The starting design was a 63-residue minibinder that laid two helices against an AlpA family transcriptional regulator from Paraburkholderia.

Target sequence: MKNAADTATDDIYTLIKIVRVQTMLGLKSRSSVYTKLREDPTFPRPVRVGAHSVAWRLQEVRDYIANLPRAELSGLSGPDQRRAAARGAA

Starting design: MSEEDRDNVAALEYFLDVYARSGSEEDRRFLRGLLESKRAQGLPPAIVERFERRIAALERRHQ

This is the structural model for those sequences.
């Protein structure tokens, strides 16, 4: 008998294409996704799903988004900004 | 150059760098397959030829 235990938690096995990664991150182009791969070592690497194709694990992209540092709005306070940046970097 | 071409170049550049760093056969085969796929999809021949030369140079270095 099937039950609710197999529902919504299967997202850890969901693979998404680059266009969905782009949309989730709010990026204007697919080139920007590759820029993130080059510039941010914490951005999830794709997995190979064919001879010449890749995909991303949805959960890894979600985790990346969940751990993005908050923007220090407009640099409003230098001392507080330095303290907040140190905590965010830890 | 079109936005699609720019996106394809960005993909190829990324995986070229992956192979340059790893030297692995797996990464080589993937990169060659990607280039052939983009060629078949209409990536301009001049661009394809530039990547072909760069990949061949890496293959010689890693052999």
């Amino acid at each position: 008998m099937k039950n609710a235990a197999d529902t919504a938690t299967d997202d850890i096995y969901t693979l998404i294409k680059i266009v969905r990664v782009q949309t989730m991150l709010g990026l204007k182009s697919r080139s920007s996704v590759y820029t993130k791969l080059r510039e941010d070592p914490t951005f999830p690497r794709p997995v190979r799903v064919g001879a010449h194709s890749v995909a991303w694990r949805l959960q890894e992209v979600r985790d990346y988004i969940a751990n993005l540092p908050r923007a220090e709005l407009s640099g409003l306070s230098g001392p507080d900004q330095r303290r907040a940046a140190a905590r965010g970097a830890a | 150059m079109s936005e699609e071409d720019r996106d394809n170049v960005a993909a190829l550049e990324y995986f070229l760098d992956v192979y340059a760093r790893s030297g692995s056969e797996e990464d080589r085969r993937f990169l060659r397959g990607l280039l052939e796929s983009k060629r078949a999809q209409g990536l301009p021949p001049a661009i394809v030829e530039r990547f072909e030369r760069r990949i061949a140079a890496l293959e010689r270095r890693h052999q």

On the binder's first helix, Asp7 hydrogen-bonded to target Ser31 and rested against target Arg30. Binder Ala10, Ala11 and Tyr14 gathered around target Tyr34, and Phe15 met target Val54. On the second helix, Phe30 lay across target Arg48 and the stretch from Ala51 to Val54. Binder Asp27 formed a salt bridge with that arginine, and Ser37 leaned on target His52.

All structures and effects on binding described here were computed, not measured. Every mutation was made in the binder.

## Candidate 1: position 15

Phenylalanine 15 to methionine came out far behind the starting design in the prediction. The ring had rested on target Val54, and the mutant could not be placed reliably. A flexible chain may be a poor substitute for an aromatic ring here.

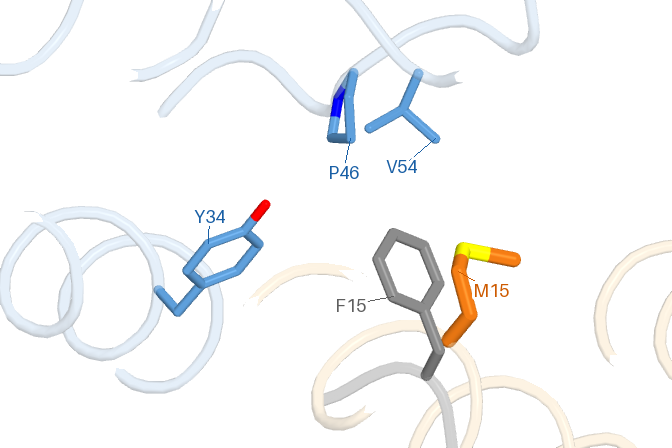
Phenylalanine 15 to methionine, with the old side chain gray, the new one orange, and target Tyr34, Pro46 and Val54 blue. Throughout, dashed lines are the polar contacts of just the one model drawn; the text counts only contacts that most of the models share.

## Candidate 2: position 7

Aspartate 7 to glutamine was predicted to weaken binding greatly. Glutamine hydrogen-bonded to target Arg30 in place of Ser31. Its longer side chain may have fitted poorly against this end of the target helix.

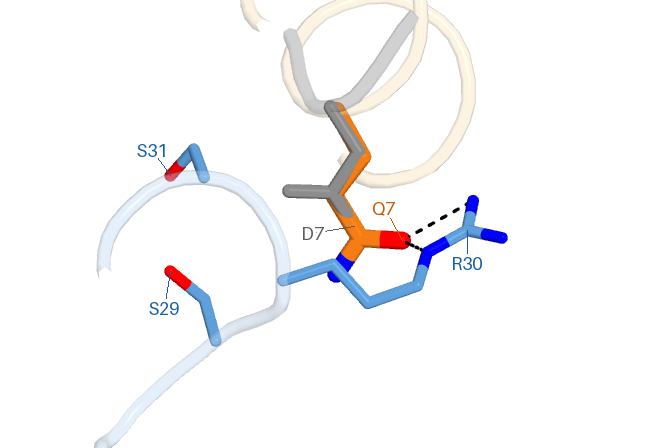
Aspartate 7 to glutamine, beside target Ser29, Arg30 and Ser31.

## Candidate 3: positions 7 and 14

Together, aspartate 7 to histidine and tyrosine 14 to methionine fell far behind in the prediction. These replaced the hydrogen-bonding partner of target Ser31 and the ring lying on target Tyr34 and Leu37. No dependable complex emerged, and neither mutation could be singled out.

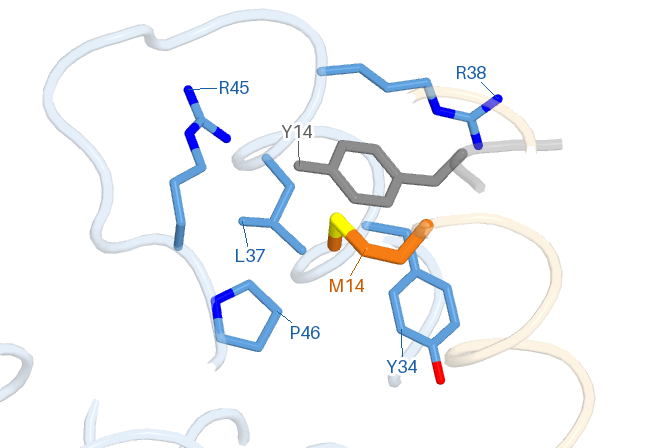
Tyrosine 14 to methionine, near target Tyr34, Leu37 and Arg38.

## Candidate 4: positions 18 and 30

Valine 18 to tryptophan with phenylalanine 30 to histidine sharply weakened predicted binding. Val18 had made no lasting target contact, whereas Phe30 had covered a broad patch. The binder's placement became uncertain, perhaps through added bulk at 18 or the more polar ring at 30.

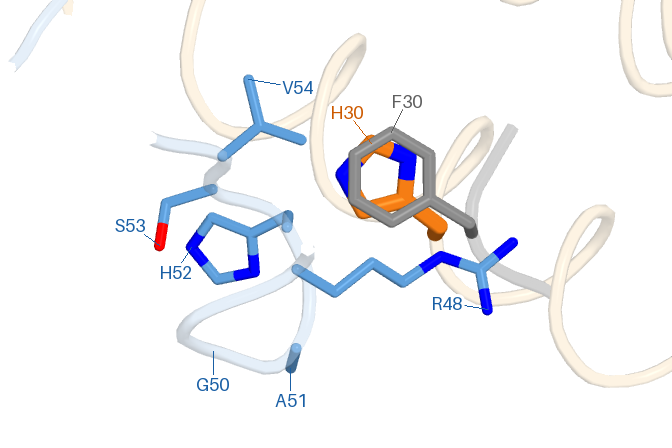
Phenylalanine 30 to histidine, with target Arg48 and Gly50 through Val54.

## Candidate 5: positions 7 and 11

The prediction put aspartate 7 to tryptophan plus alanine 11 to aspartate far behind. There was no trustworthy arrangement to inspect. Tryptophan may have crowded target Arg30 and Ser31, or a charge may have been unwelcome where alanine had met target Tyr34.

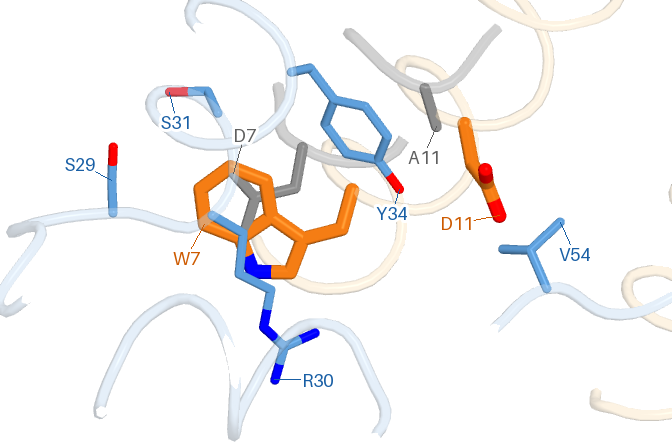
Aspartate 7 to tryptophan and alanine 11 to aspartate, near target Arg30, Ser31 and Tyr34.

## Candidate 6: positions 10 and 34

Alanine 10 to isoleucine and leucine 34 to threonine were together predicted to weaken binding substantially. Position 10 still lay against target Ser31 and Tyr34, and position 34 still grazed target His52, so the contacts did not explain the loss.

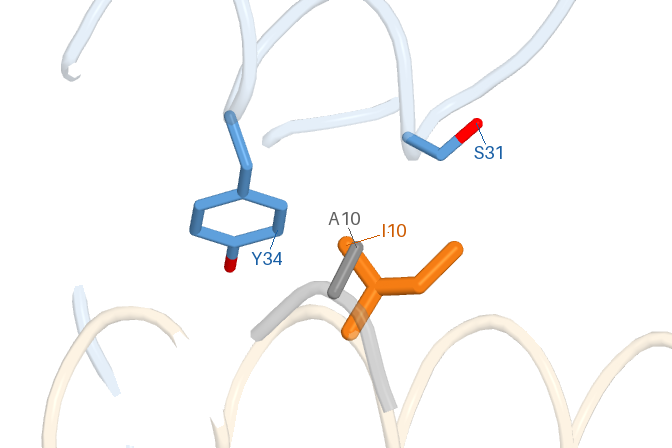
Alanine 10 to isoleucine, beside target Ser31 and Tyr34.

## Candidate 7: position 33

Glycine 33 to serine came out ahead in the prediction. Glycine had only brushed target His52, while serine hydrogen-bonded to it, suggesting that a small polar side chain suited this loop. The design with Ser33 became the running best.

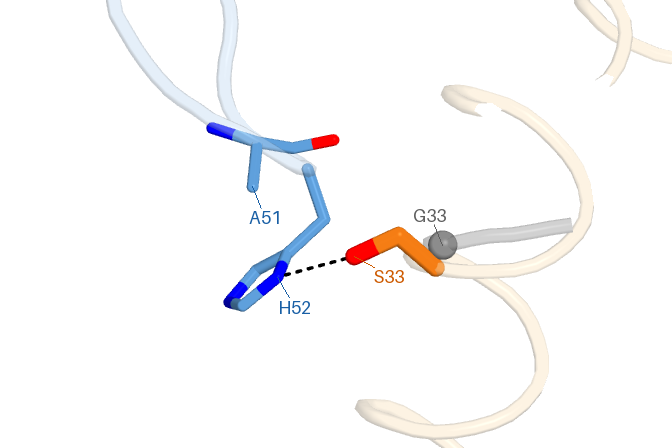
Glycine 33 to serine, with target Ala51 and His52.

## Candidate 8: position 15

Phenylalanine 15 to tyrosine left predicted binding about level with the running best. Phenylalanine had sat against target Tyr34 and Val54, while tyrosine only skimmed these and Pro46. Elsewhere, binder Arg6 gained a backbone hydrogen bond with target Ser31. Keeping an aromatic ring may have been enough, but the mutation was not carried forward.

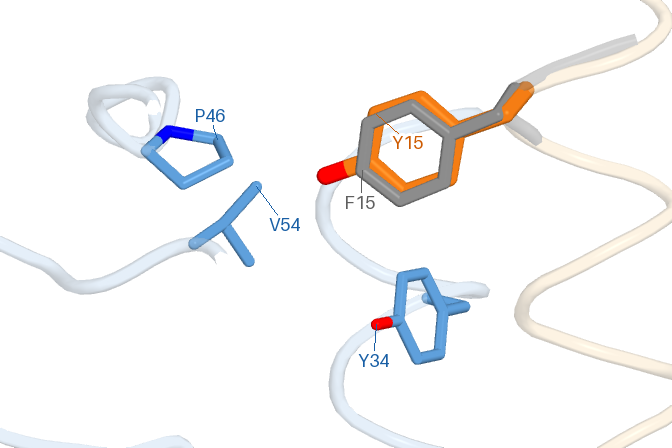
Phenylalanine 15 to tyrosine, among target Tyr34, Pro46 and Val54.

## Candidate 9: positions 27 and 30

Aspartate 27 to glutamate with phenylalanine 30 to leucine finished far behind in the prediction. Glutamate kept the charge but lost the salt bridge to target Arg48. Leucine reached target Arg48 and His52 but no longer Ala51, Ser53 or Val54. Both conservative swaps thus cost contacts, and either could have mattered.

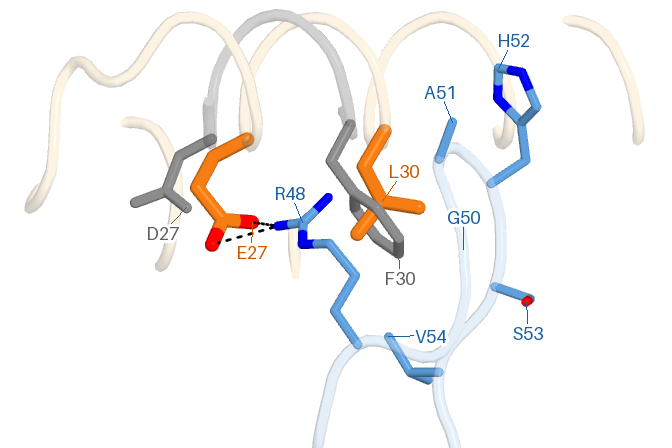
Aspartate 27 to glutamate and phenylalanine 30 to leucine, near target Arg48, His52 and Val54.

## Candidate 10: positions 7 and 30

Predicted binding weakened steeply with aspartate 7 to glutamine and phenylalanine 30 to glutamine. In the running best, Asp7 had formed a salt bridge with target Arg30, and Phe30 had spanned the patch around target His52. The mutant had no convincing bound position. Gln7 had already fared badly alone, leaving Gln30's share unclear.

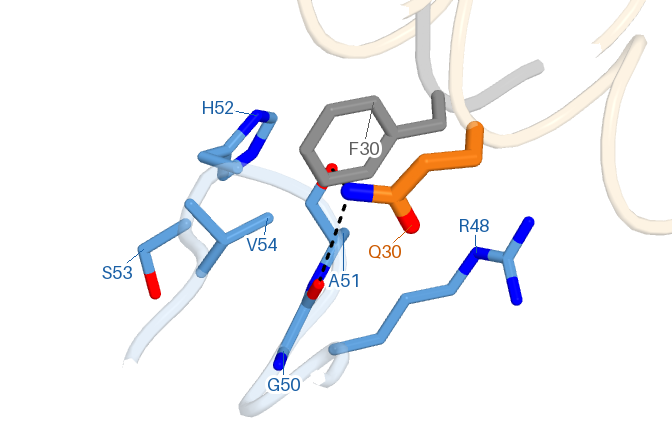
Phenylalanine 30 to glutamine, with target Arg48 and Gly50 through Val54.

## Candidate 11: positions 30 and 33

Phenylalanine 30 to tyrosine plus serine 33 to valine landed far behind in the prediction. Tyrosine retained target Ala51 through Val54 but lost Arg48. Valine touched target His52 without a hydrogen bond, and binder Leu34 lost its contact with that histidine. Either mutation might have loosened the fit around the loop.

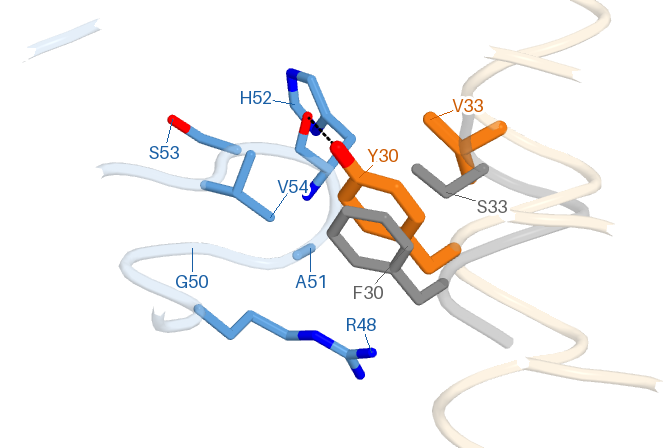
Phenylalanine 30 to tyrosine and serine 33 to valine, near target Arg48, Ala51 and His52.

## Candidate 12: positions 37 and 38

Serine 37 to histidine with lysine 38 to tyrosine was predicted to strengthen binding. His37 stayed against target His52 and added a hydrogen bond to it. Tyr38 lightly brushed target Arg30, where lysine had made no consistent contact. The new bond was a plausible cause, though this pair alone could not establish that. Both mutations joined Ser33 in the running best.

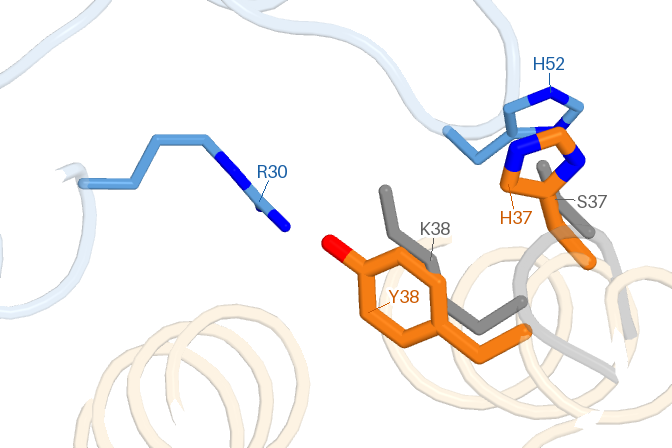
Serine 37 to histidine and lysine 38 to tyrosine, with target Arg30 and His52.

## Candidate 13: position 7

Aspartate 7 to glycine made little difference to predicted binding. Glycine gave up the salt bridge to target Arg30 and the hydrogen bonds to target Ser31, scarcely reaching either residue. Given glutamine's earlier result, avoiding bulk here may matter more than those bonds. The running best kept Asp7.

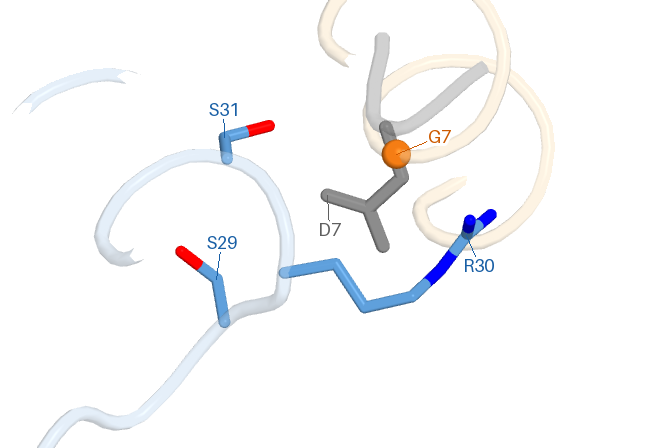
Aspartate 7 to glycine, beside target Ser29, Arg30 and Ser31.

## Candidate 14: positions 4 and 34

With glutamate 4 to leucine and leucine 34 to glutamate, the design dropped far behind in the prediction. Leu4 could not keep the salt bridge to target Arg30. Glu34 still met target His52, but binder Ser33 lost its hydrogen bond there. Removing one charge or introducing the other could have been responsible.

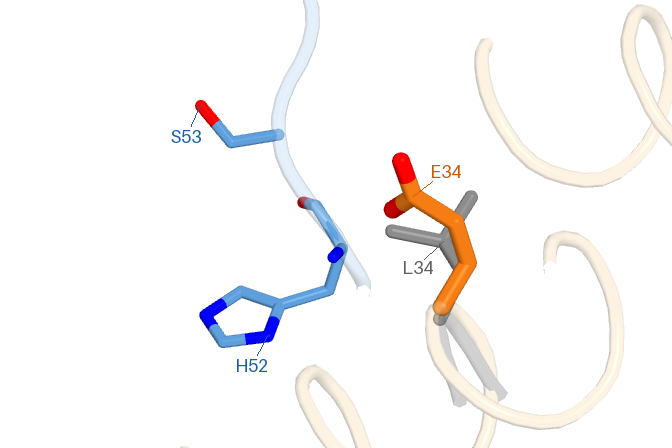
Leucine 34 to glutamate, near target His52 and Ser53.

## Candidate 15: position 37

Returning histidine 37 to serine was predicted to weaken binding. Serine still touched target His52 but made no hydrogen bond, and binder Glu4 lost its salt bridge to target Arg30. Because Tyr38 stayed, this isolated a contribution from His37, probably through its longer reach to a hydrogen-bonding partner.

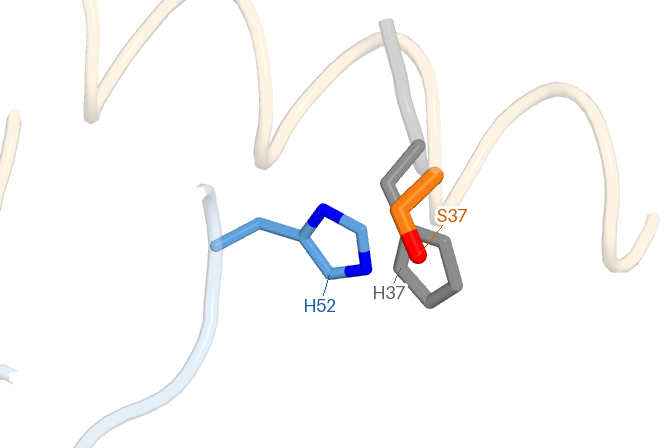
Histidine 37 to serine, beside target His52.

## Candidate 16: positions 10 and 30

Alanine 10 to glutamine combined with phenylalanine 30 to leucine came out far behind in the prediction. The binder could not be positioned with any certainty. Glutamine may have crowded target Ser31 and Tyr34, and leucine offered less surface to the patch around target His52.

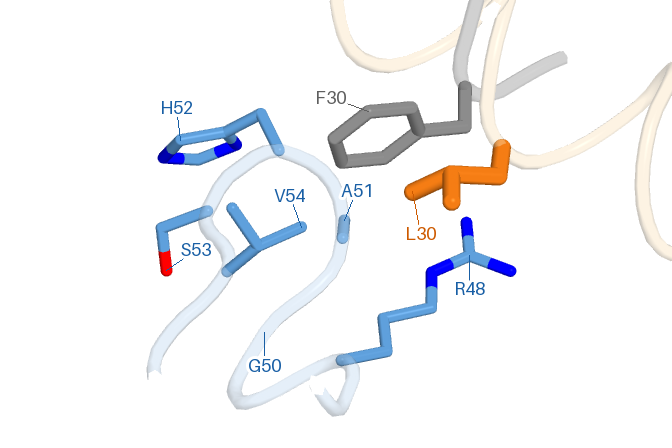
Phenylalanine 30 to leucine, with target Arg48 and Gly50 through Val54.

## Candidate 17: position 14

On its own, tyrosine 14 to methionine greatly weakened predicted binding. Methionine kept target Tyr34 and Leu37 and even reached Arg38. However, binder Glu4 lost its salt bridge to target Arg30, and binder Phe15 lost contact with target Tyr34. The rigid ring may have helped seat the whole first helix.

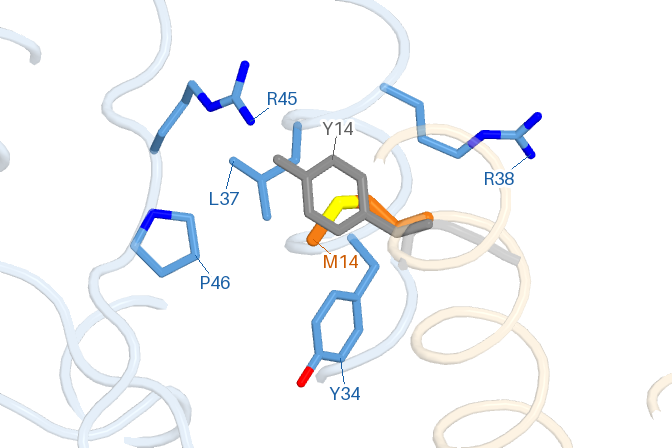
Tyrosine 14 to methionine, near target Tyr34, Leu37 and Arg38.

## The final design and what the target wants

The overall best was candidate 12, carrying glycine 33 to serine, serine 37 to histidine and lysine 38 to tyrosine. It came out ahead of the starting design in the prediction, with a confidently modelled interface.

Final design: MSEEDRDNVAALEYFLDVYARSGSEEDRRFLRSLLEHYRAQGLPPAIVERFERRIAALERRHQ

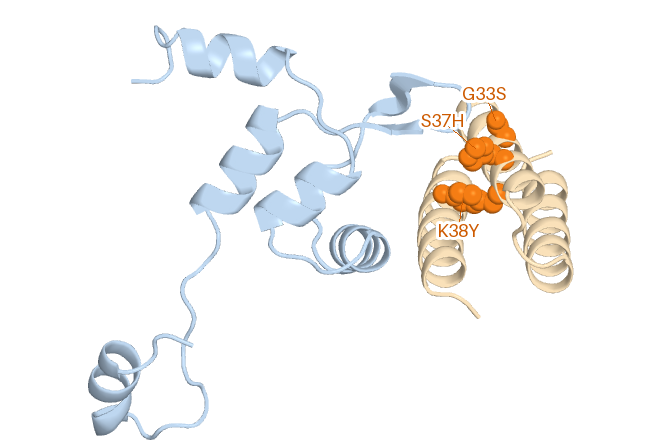
The final complex, with the target pale blue, the binder pale orange, and side chains that differ from the start as orange spheres.

On the binder's first helix, the predictions favored aromatic rings at 14 and 15 against target Tyr34, Leu37 and Val54. Methionine was costly at either position, while tyrosine was tolerated at 15. Position 7 accepted aspartate or glycine, but every candidate with something larger there fell behind. Alanine appeared the safer choice at 10 and 11, although these were changed only alongside other mutations.

On the second helix, the predictions favored hydrogen-bonding partners for target His52: serine at 33 and histidine at 37. Evidence from paired mutations also supported keeping binder Phe30 across the neighboring strand and loop, Leu34 beside target His52, and the acidic Glu4 and Asp27 facing target Arg30 and Arg48, respectively. Overall, the predictions argued against replacing the central rings with flexible chains or crowding the small residues of the first helix.